# Shaping a nanobody against a MoaD/ThiS family protein

The target, a MoaD/ThiS family protein from Actinomycetes: MADPHSISVRYFAAAADVSGCRSEVVAISPDNTLAELVAVLVGRYGPEMERVLSVSAFLVGDELTRDVSRASGSAVDILPPFAGG

The starting binder, a 120-residue nanobody: QVQLVETGGGLVQAGGSLRLSCAASGNISSIDLMGWFRQAPGKQRELVAAIWIDGSANYADSVKGRFTISRDNTKGSVYLQMNSLKPEDTAVYYCAALLKDSGPGNYGYWGRGTQVTVSS

In silico complex, binder last:
């Protein structure tokens, strides 16, 4: 049973390389901001993730944005400008 | 504000090819990211390919080697060459654009989408 206080994250390109996975579930509320999600991911994966996320766009549902002050929602795709391996 | 118009969708047999085009109008000099996203019924919208103003391109793993994105920054146009199409590629394909560095509320612009259907 999926935890209603969790976010599904998909990593593309360099973000997938840094995380070592294409997707994962992060145990924070979808009401948290993207900035808060970013902070969790930087804590988990370290400064290279911080560099990647600082220049990334985010797809949240049907919305594409760089505005990290908005709520994360339940599913977030991370789209960095760097090509992945 | 930016307006996006997709063309080139349609019905094609598996193994075939299609070329999608997207023309931007309005404030095209401010566009940083352009890309193609797709959504099949009952699924979340997903990245297919994105290309940044400097030419850096990213592809979903499922399309690498089969799809090629390209961009004309002067015209504000983006193209997706889709080869070796599979039934799994069936979806509505949306063109999207995101403007350069802007404050809170910077959200992407979307076209209305074009249907791509790949029959087996």
């Amino acid at each position: 049973m999926a935890d209603p206080h969790s976010i599904s994250v998909r990593y593309f390109a360099a973000a997938a390389d840094v995380s070592g996975c294409r997707s994962e579930v992060v145990a924070i509320s979808p009401d948290n901001t993207l900035a808060e999600l970013v902070a969790v991911l930087v804590g988990r994966y370290g400064p290279e993730m911080e560099r990647v996320l600082s220049v990334s766009a985010f797809l949240v549902g049907d919305e594409l944005t760089r505005d990290v002050s908005r709520a994360s929602g339940s599913a977030v795709d991370i789209l960095p400008p760097f090509a992945g391996g | 504000q930016v307006q996006l118009v997709e063309t080139g969708g349609g019905l094609v047999q598996a193994g075939g090819s299609l070329r999608l085009s997207c023309a931007a109008s309005g404030n095209i000099s401010s566009i940083d990211l352009m890309g193609w996203f797709r959504q099949a019924p009952g699924k979340q919208r997903e990245l297919v390919a994105a290309i940044w103003i400097d030419g850096s391109a990213n592809y979903a793993d499922s399309v690498k080697g089969r799809f090629t994105i390209s961009r004309d920054n002067t015209k504000g146009s983006v193209y997706l060459q889709m080869n070796s199409l599979k039934p799994e590629d069936t979806a509505v394909y949306y063109c999207a654009a995101l403007l350069k560095d802007s404050g809170p509320g910077n959200y992407g612009y979307w076209g209305r989408g074009t249907q791509v259907t790949v029959s087996s």

Residues are numbered sequentially along each chain, without an antibody numbering scheme. All structures and binding outcomes here were computed, not measured.

The site combined a hydrophobic patch on the target (Phe12, Leu59, Leu64 and Leu79), a mostly polar stretch from Asp62 to Arg70, and a loop near the C-terminus, Pro80 to Ala83. The nanobody covered the patch with framework residues Phe37, Leu47 and Trp110. Its CDR3 ran along the polar stretch, CDR1 supplied a salt bridge from Asp32 to target Arg66, and CDR2 met the proline loop.

## CDR3 and CDR1 at the polar stretch

The first candidate, Asn106Glu, was predicted to bind the target about as well as the starting design. Binder residue 106 hydrogen-bonded to target Thr65 through its backbone, which glutamate did just as asparagine had. Elsewhere, binder Glu46 gained a salt bridge with target Arg10 and binder Ser102 a hydrogen bond to Arg66, with no net benefit. The starting design remained the current lead.

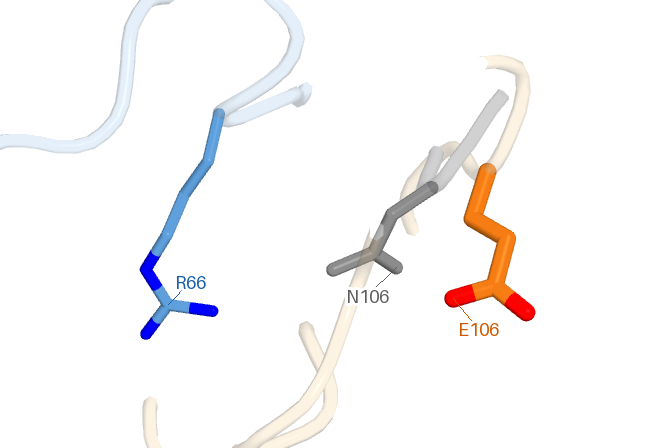
Asn106Glu near target Arg66, with the old side chain in gray, the new one in orange and the target in blue. The close-ups each come from a single predicted structure, whose polar contacts are dashed; the discussion ignores those that don't recur across predictions.

Against the current lead, a candidate combining Leu33Asn and Tyr107Phe lost heavily on predicted affinity. Binder Leu33 had grazed target Ala57 and Leu64, while Tyr107 had rested against Glu63, Thr65 and Arg70. The pair could not be placed reliably on the target and was dropped. Either a polar amide beside hydrophobic residues or the missing tyrosine hydroxyl could have been responsible.

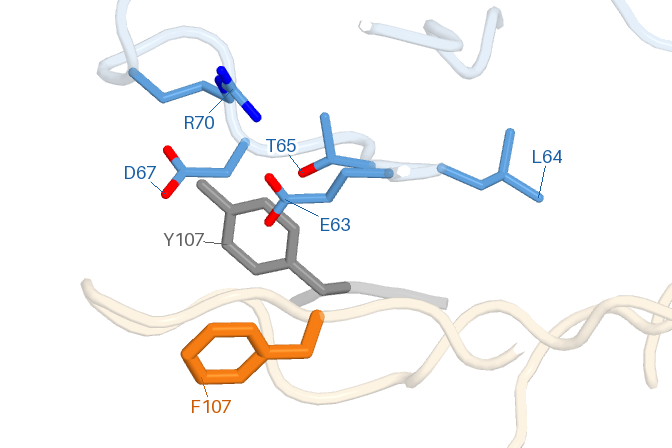
Tyr107Phe with target Glu63, Leu64, Thr65, Asp67 and Arg70.

## CDR2 and the proline loop

With Ser56Thr, the binder's modelled hold on the target stayed about the same. Serine had only brushed target Pro81, whereas threonine, larger by a methyl group, packed against Pro81, Phe82 and Ala83. Extra contact alone was evidently not enough, and the mutation was not kept.

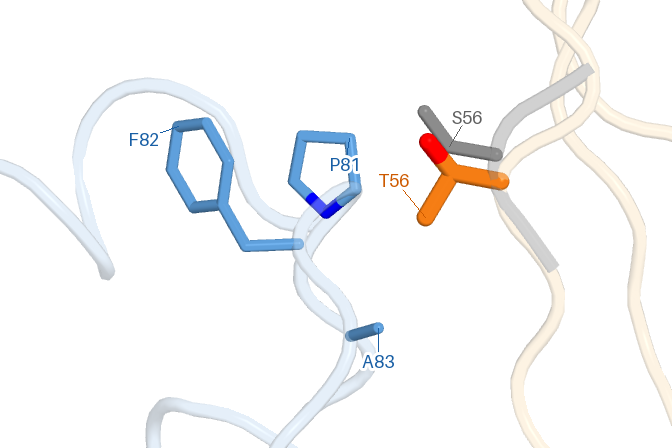
Ser56Thr beside target Pro81, Phe82 and Ala83.

For Trp52Val, predicted binding deteriorated sharply. The binder's tryptophan had lain against target Ala57, Pro80 and Pro81, and with valine no dependable complex emerged. Broad aromatic rings stack well on prolines, and valine was probably too small to span this surface. Trp52 stayed.

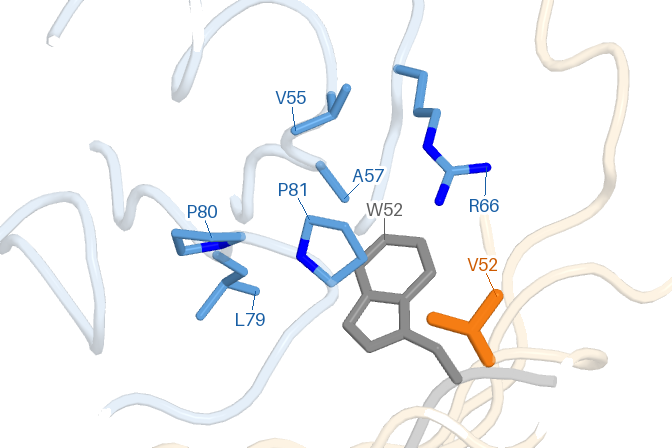
Trp52Val among target Val55, Ala57, Arg66, Leu79, Pro80 and Pro81.

Ser56Pro appeared beneficial to binding in the predictions. Where serine had just reached target Pro81, proline packed against both Pro81 and Phe82. Since threonine had also added packing without a gain, the advantage may have come from proline's nonpolar ring or from its stiffening of the CDR2 turn. This candidate became the current lead.

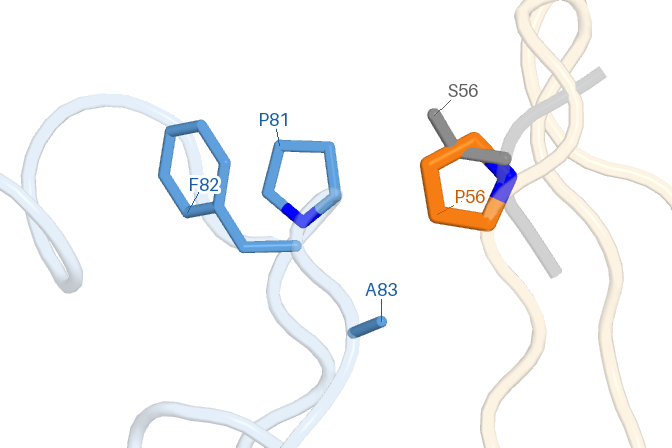
Ser56Pro beside target Pro81, Phe82 and Ala83.

When it came to Ala57Thr, next door in the binder, computed binding got better. Alanine had made no consistent contact, and threonine only skimmed target Ala13. Meanwhile binder Arg45 lost its salt bridge with target Asp62, and binder Lys64 came close to the similarly charged Arg22. These contacts did not explain the gain, though a β-branched side chain may have steadied the local backbone. Thr57 joined Pro56 in the current lead.

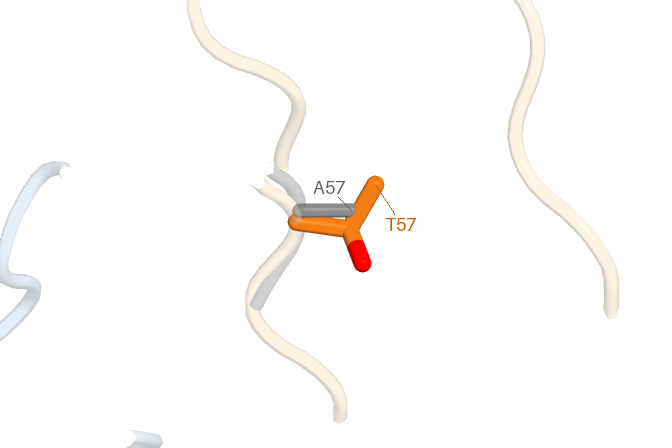
Ala57Thr, with no target residue near enough to draw.

## The CDR loops from Arg66 to Pro80

The Lys100Arg candidate was predicted to bind about as well as the current lead. The binder's lysine had made glancing contact with target Arg66, and arginine formed a backbone hydrogen bond to it. The swap preserved the positive charge and the bond did not use the new side chain, which may be why little changed. Lys100 was retained.

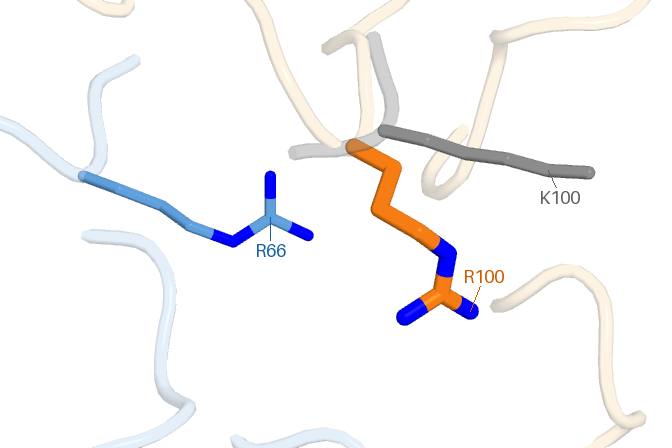
Lys100Arg next to target Arg66.

Asn58Ser together with Pro104Leu lost to the current lead on predicted affinity. Binder Asn58 had packed against target Phe12 and Leu79 and hydrogen-bonded to the backbone of Pro80, while the shorter serine merely grazed Ala13 and Pro80. Position 104 stayed peripheral, with proline brushing target Asp67 and leucine brushing Asp67 and Ser69. The contacts made the loss of asparagine the likelier cause, but neither mutation was tested alone, and neither was kept.

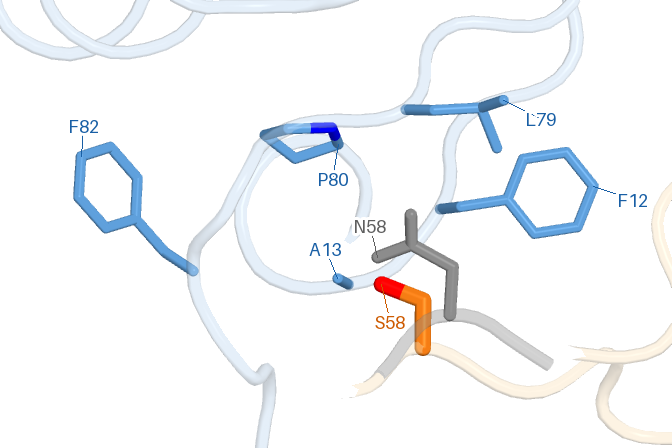
Asn58Ser with target Phe12, Ala13, Leu79, Pro80 and Phe82.

## CDR3 along Glu63 to Arg70

With Leu98Tyr and Gly105Asn both present, the modelled hold on the target loosened drastically. Binder Leu98 had sat against target Leu64 and Thr65, and the backbone of Gly105 had hydrogen-bonded to Asp67. The candidate had no convincing binding arrangement and was discarded. Tyrosine might have crowded the leucine's spot, or asparagine might have altered the loop's turn.

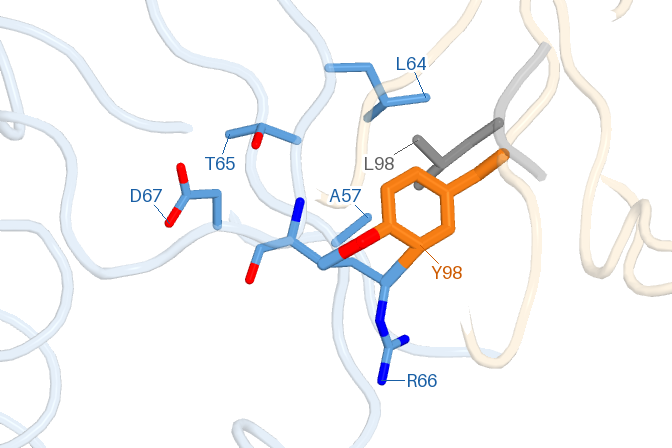
Leu98Tyr with target Ala57, Leu64, Thr65, Arg66 and Asp67.

For Leu98Ser alone, predicted binding also deteriorated severely, again without a trustworthy complex. A small polar serine could hardly replace leucine's packing against target Leu64 and Thr65. This suggested that the position needed hydrophobic bulk, and the earlier tyrosine result left open that size and shape mattered too. The current lead kept Leu98.

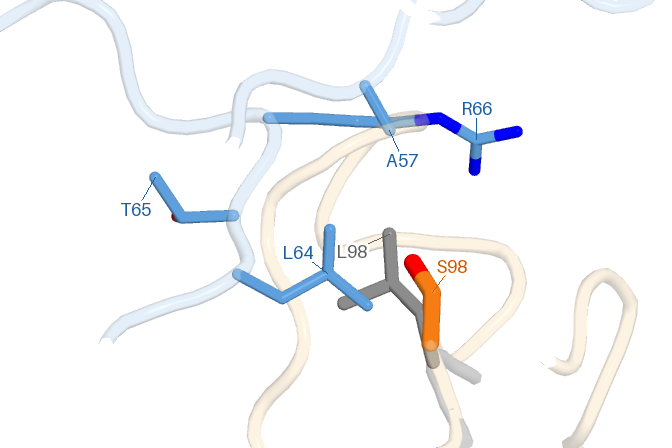
Leu98Ser laid onto the earlier design's pose, with target Ala57, Leu64, Thr65 and Arg66.

Gly105Tyr appeared inconsequential for computed binding and was not adopted. Glycine's backbone hydrogen bond to target Asp67 disappeared, and the new tyrosine found no lasting contact. Binder Tyr107 picked up a hydrogen bond to Asp67, perhaps compensating, while Trp52 lost its packing on target Arg66 and Leu98 its packing on Thr65. This tolerance cast more suspicion on Leu98Tyr in the earlier pair, without clearing Gly105Asn.

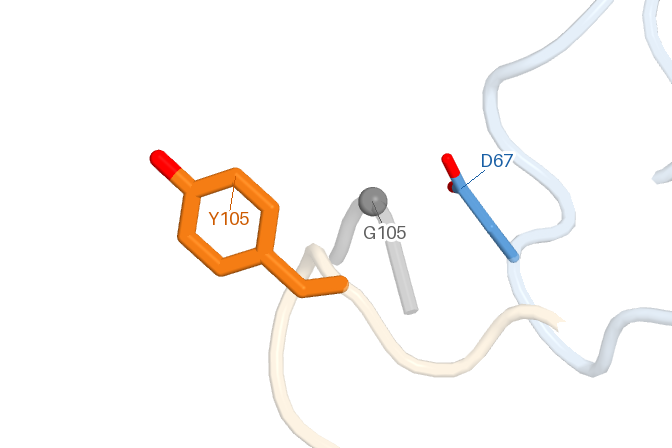
Gly105Tyr near target Asp67.

As for Tyr107Leu, predicted binding stayed about where it was. Tyrosine had packed against target Glu63 and Thr65, whereas leucine touched Glu63, Leu64 and Thr65 only lightly, and binder Trp52 again lost its packing on Arg66. Tyr107 was kept, but its ring and hydroxyl seemed dispensable. That pointed tentatively to Leu33Asn as the trouble when it was paired with Tyr107Phe.

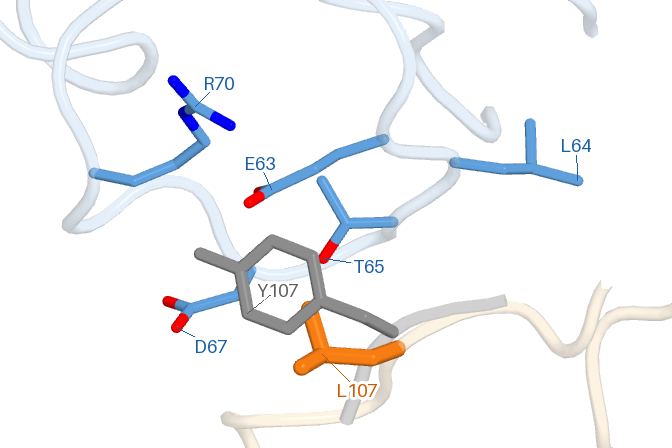
Tyr107Leu with target Glu63, Leu64, Thr65, Asp67 and Arg70.

## The rim of the interface

The candidate carrying Tyr59Asp and Ser102Gly was predicted to bind the target better. Binder residue 59 only grazed target Phe12, whether as tyrosine or aspartate. At 102, serine had no stable contact and glycine lightly touched target Arg66. Such small differences did not account for the result. Altered charge or a more flexible CDR3 might have helped, but the credit could not be divided. Both mutations entered the current lead.

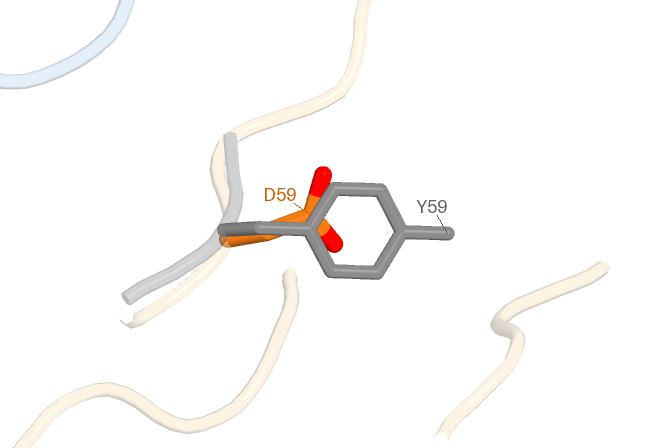
Tyr59Asp, with no target residue within drawing distance.

Against that lead, Thr57Phe lost by a wide margin on computed affinity and was set aside. Threonine had skimmed target Ala13, while phenylalanine brushed Phe82, Ala83 and Gly84 instead. Binder Trp52 lost both its packing on Pro80 and its hydrogen bond to that residue's backbone, and Pro56 lost its packing on Pro81. The bulky ring seemed to have unseated CDR2 from the proline loop.

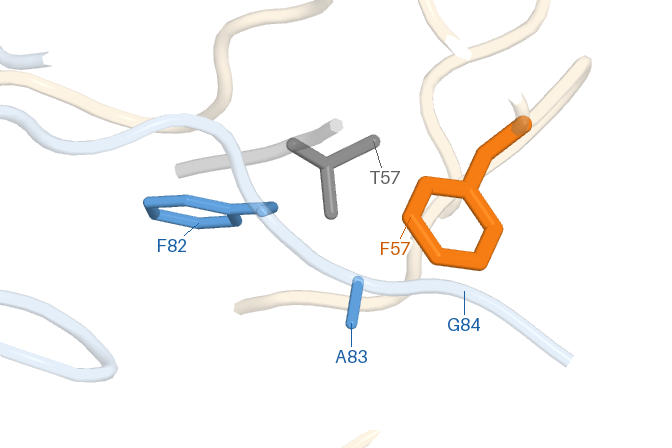
Thr57Phe with target Phe82, Ala83 and Gly84, the old binder laid onto the new pose.

With Tyr107Ile, the predicted hold on the target was essentially unchanged. Tyrosine had packed against target Glu63, Thr65 and Arg70 in this lead. Isoleucine kept only Glu63, while binder Leu98 gained packing on target Ala57. As with leucine, an aliphatic side chain seemed sufficient but no better, so tyrosine stayed.

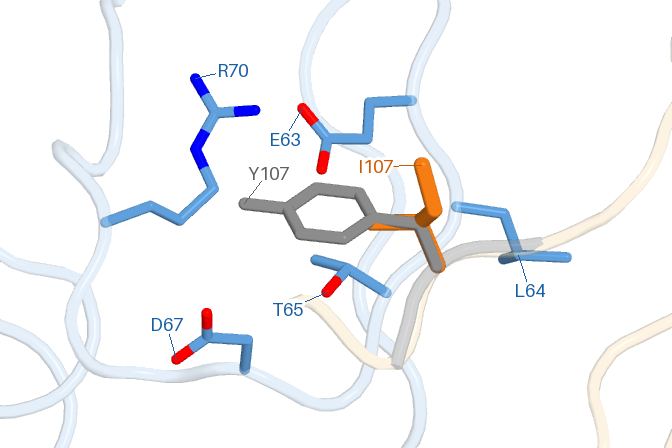
Tyr107Ile with target Glu63, Leu64, Thr65, Asp67 and Arg70.

For Thr57Ser, modelled binding deteriorated. Serine kept the hydroxyl but lacked threonine's methyl group, and the faint contact with target Ala13 vanished. With alanine and phenylalanine also predicted to be weaker, the position seemed to favor a compact, branched side chain, perhaps more for shaping CDR2 than for touching the target. Thr57 was retained.

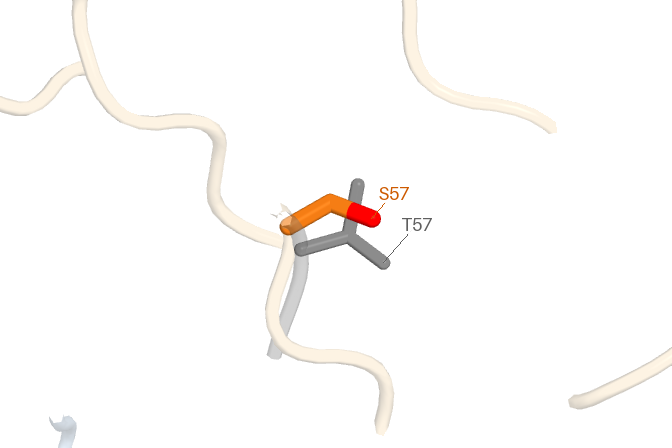
Thr57Ser, with no target residue close enough to show.

## The whole interface

The best design overall carried Ser56Pro, Ala57Thr, Tyr59Asp and Ser102Gly. It was predicted to bind far better than the starting nanobody, with a confidently modelled interface.

Its sequence: QVQLVETGGGLVQAGGSLRLSCAASGNISSIDLMGWFRQAPGKQRELVAAIWIDGPTNDADSVKGRFTISRDNTKGSVYLQMNSLKPEDTAVYYCAALLKDGGPGNYGYWGRGTQVTVSS

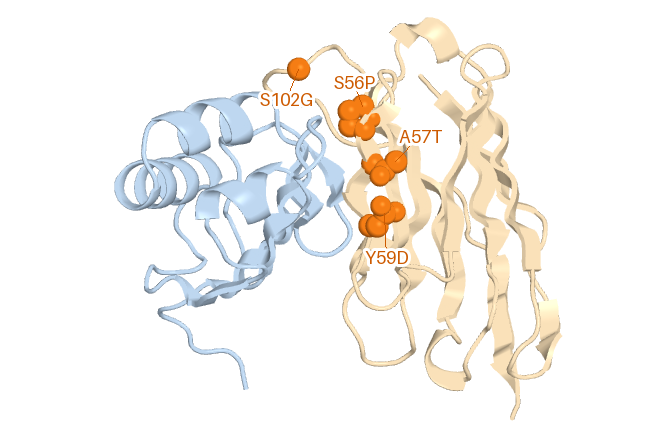
The final complex, with the target in pale blue, the binder in pale orange and the side chains that differ from the start as orange spheres.

The predictions favored a binder that gripped the target's proline loop with a large aromatic at 52, a proline at 56 and probably an asparagine at 58 to reach the backbone of Pro80, supported by threonine at 57. Along the polar stretch, they favored a hydrophobic leucine at 98 against target Leu64 and Thr65. CDR3 made its hydrogen bonds there largely through its backbone, and positions 100, 105, 106 and 107 each tolerated another side chain. Asp59 and Gly102 were favored as a pair.

Binder Phe37, Leu47 and Trp110 covered the hydrophobic patch, while Asp32 and Asp61 paired with target Arg66 and Arg22. These looked worth preserving, though none was mutated. The predictions argued against shrinking Trp52, making Leu98 small and polar, or putting either a bulky ring or a smaller side chain at 57. Less certainly, they also warned against a polar residue at 33 and a tyrosine at 98.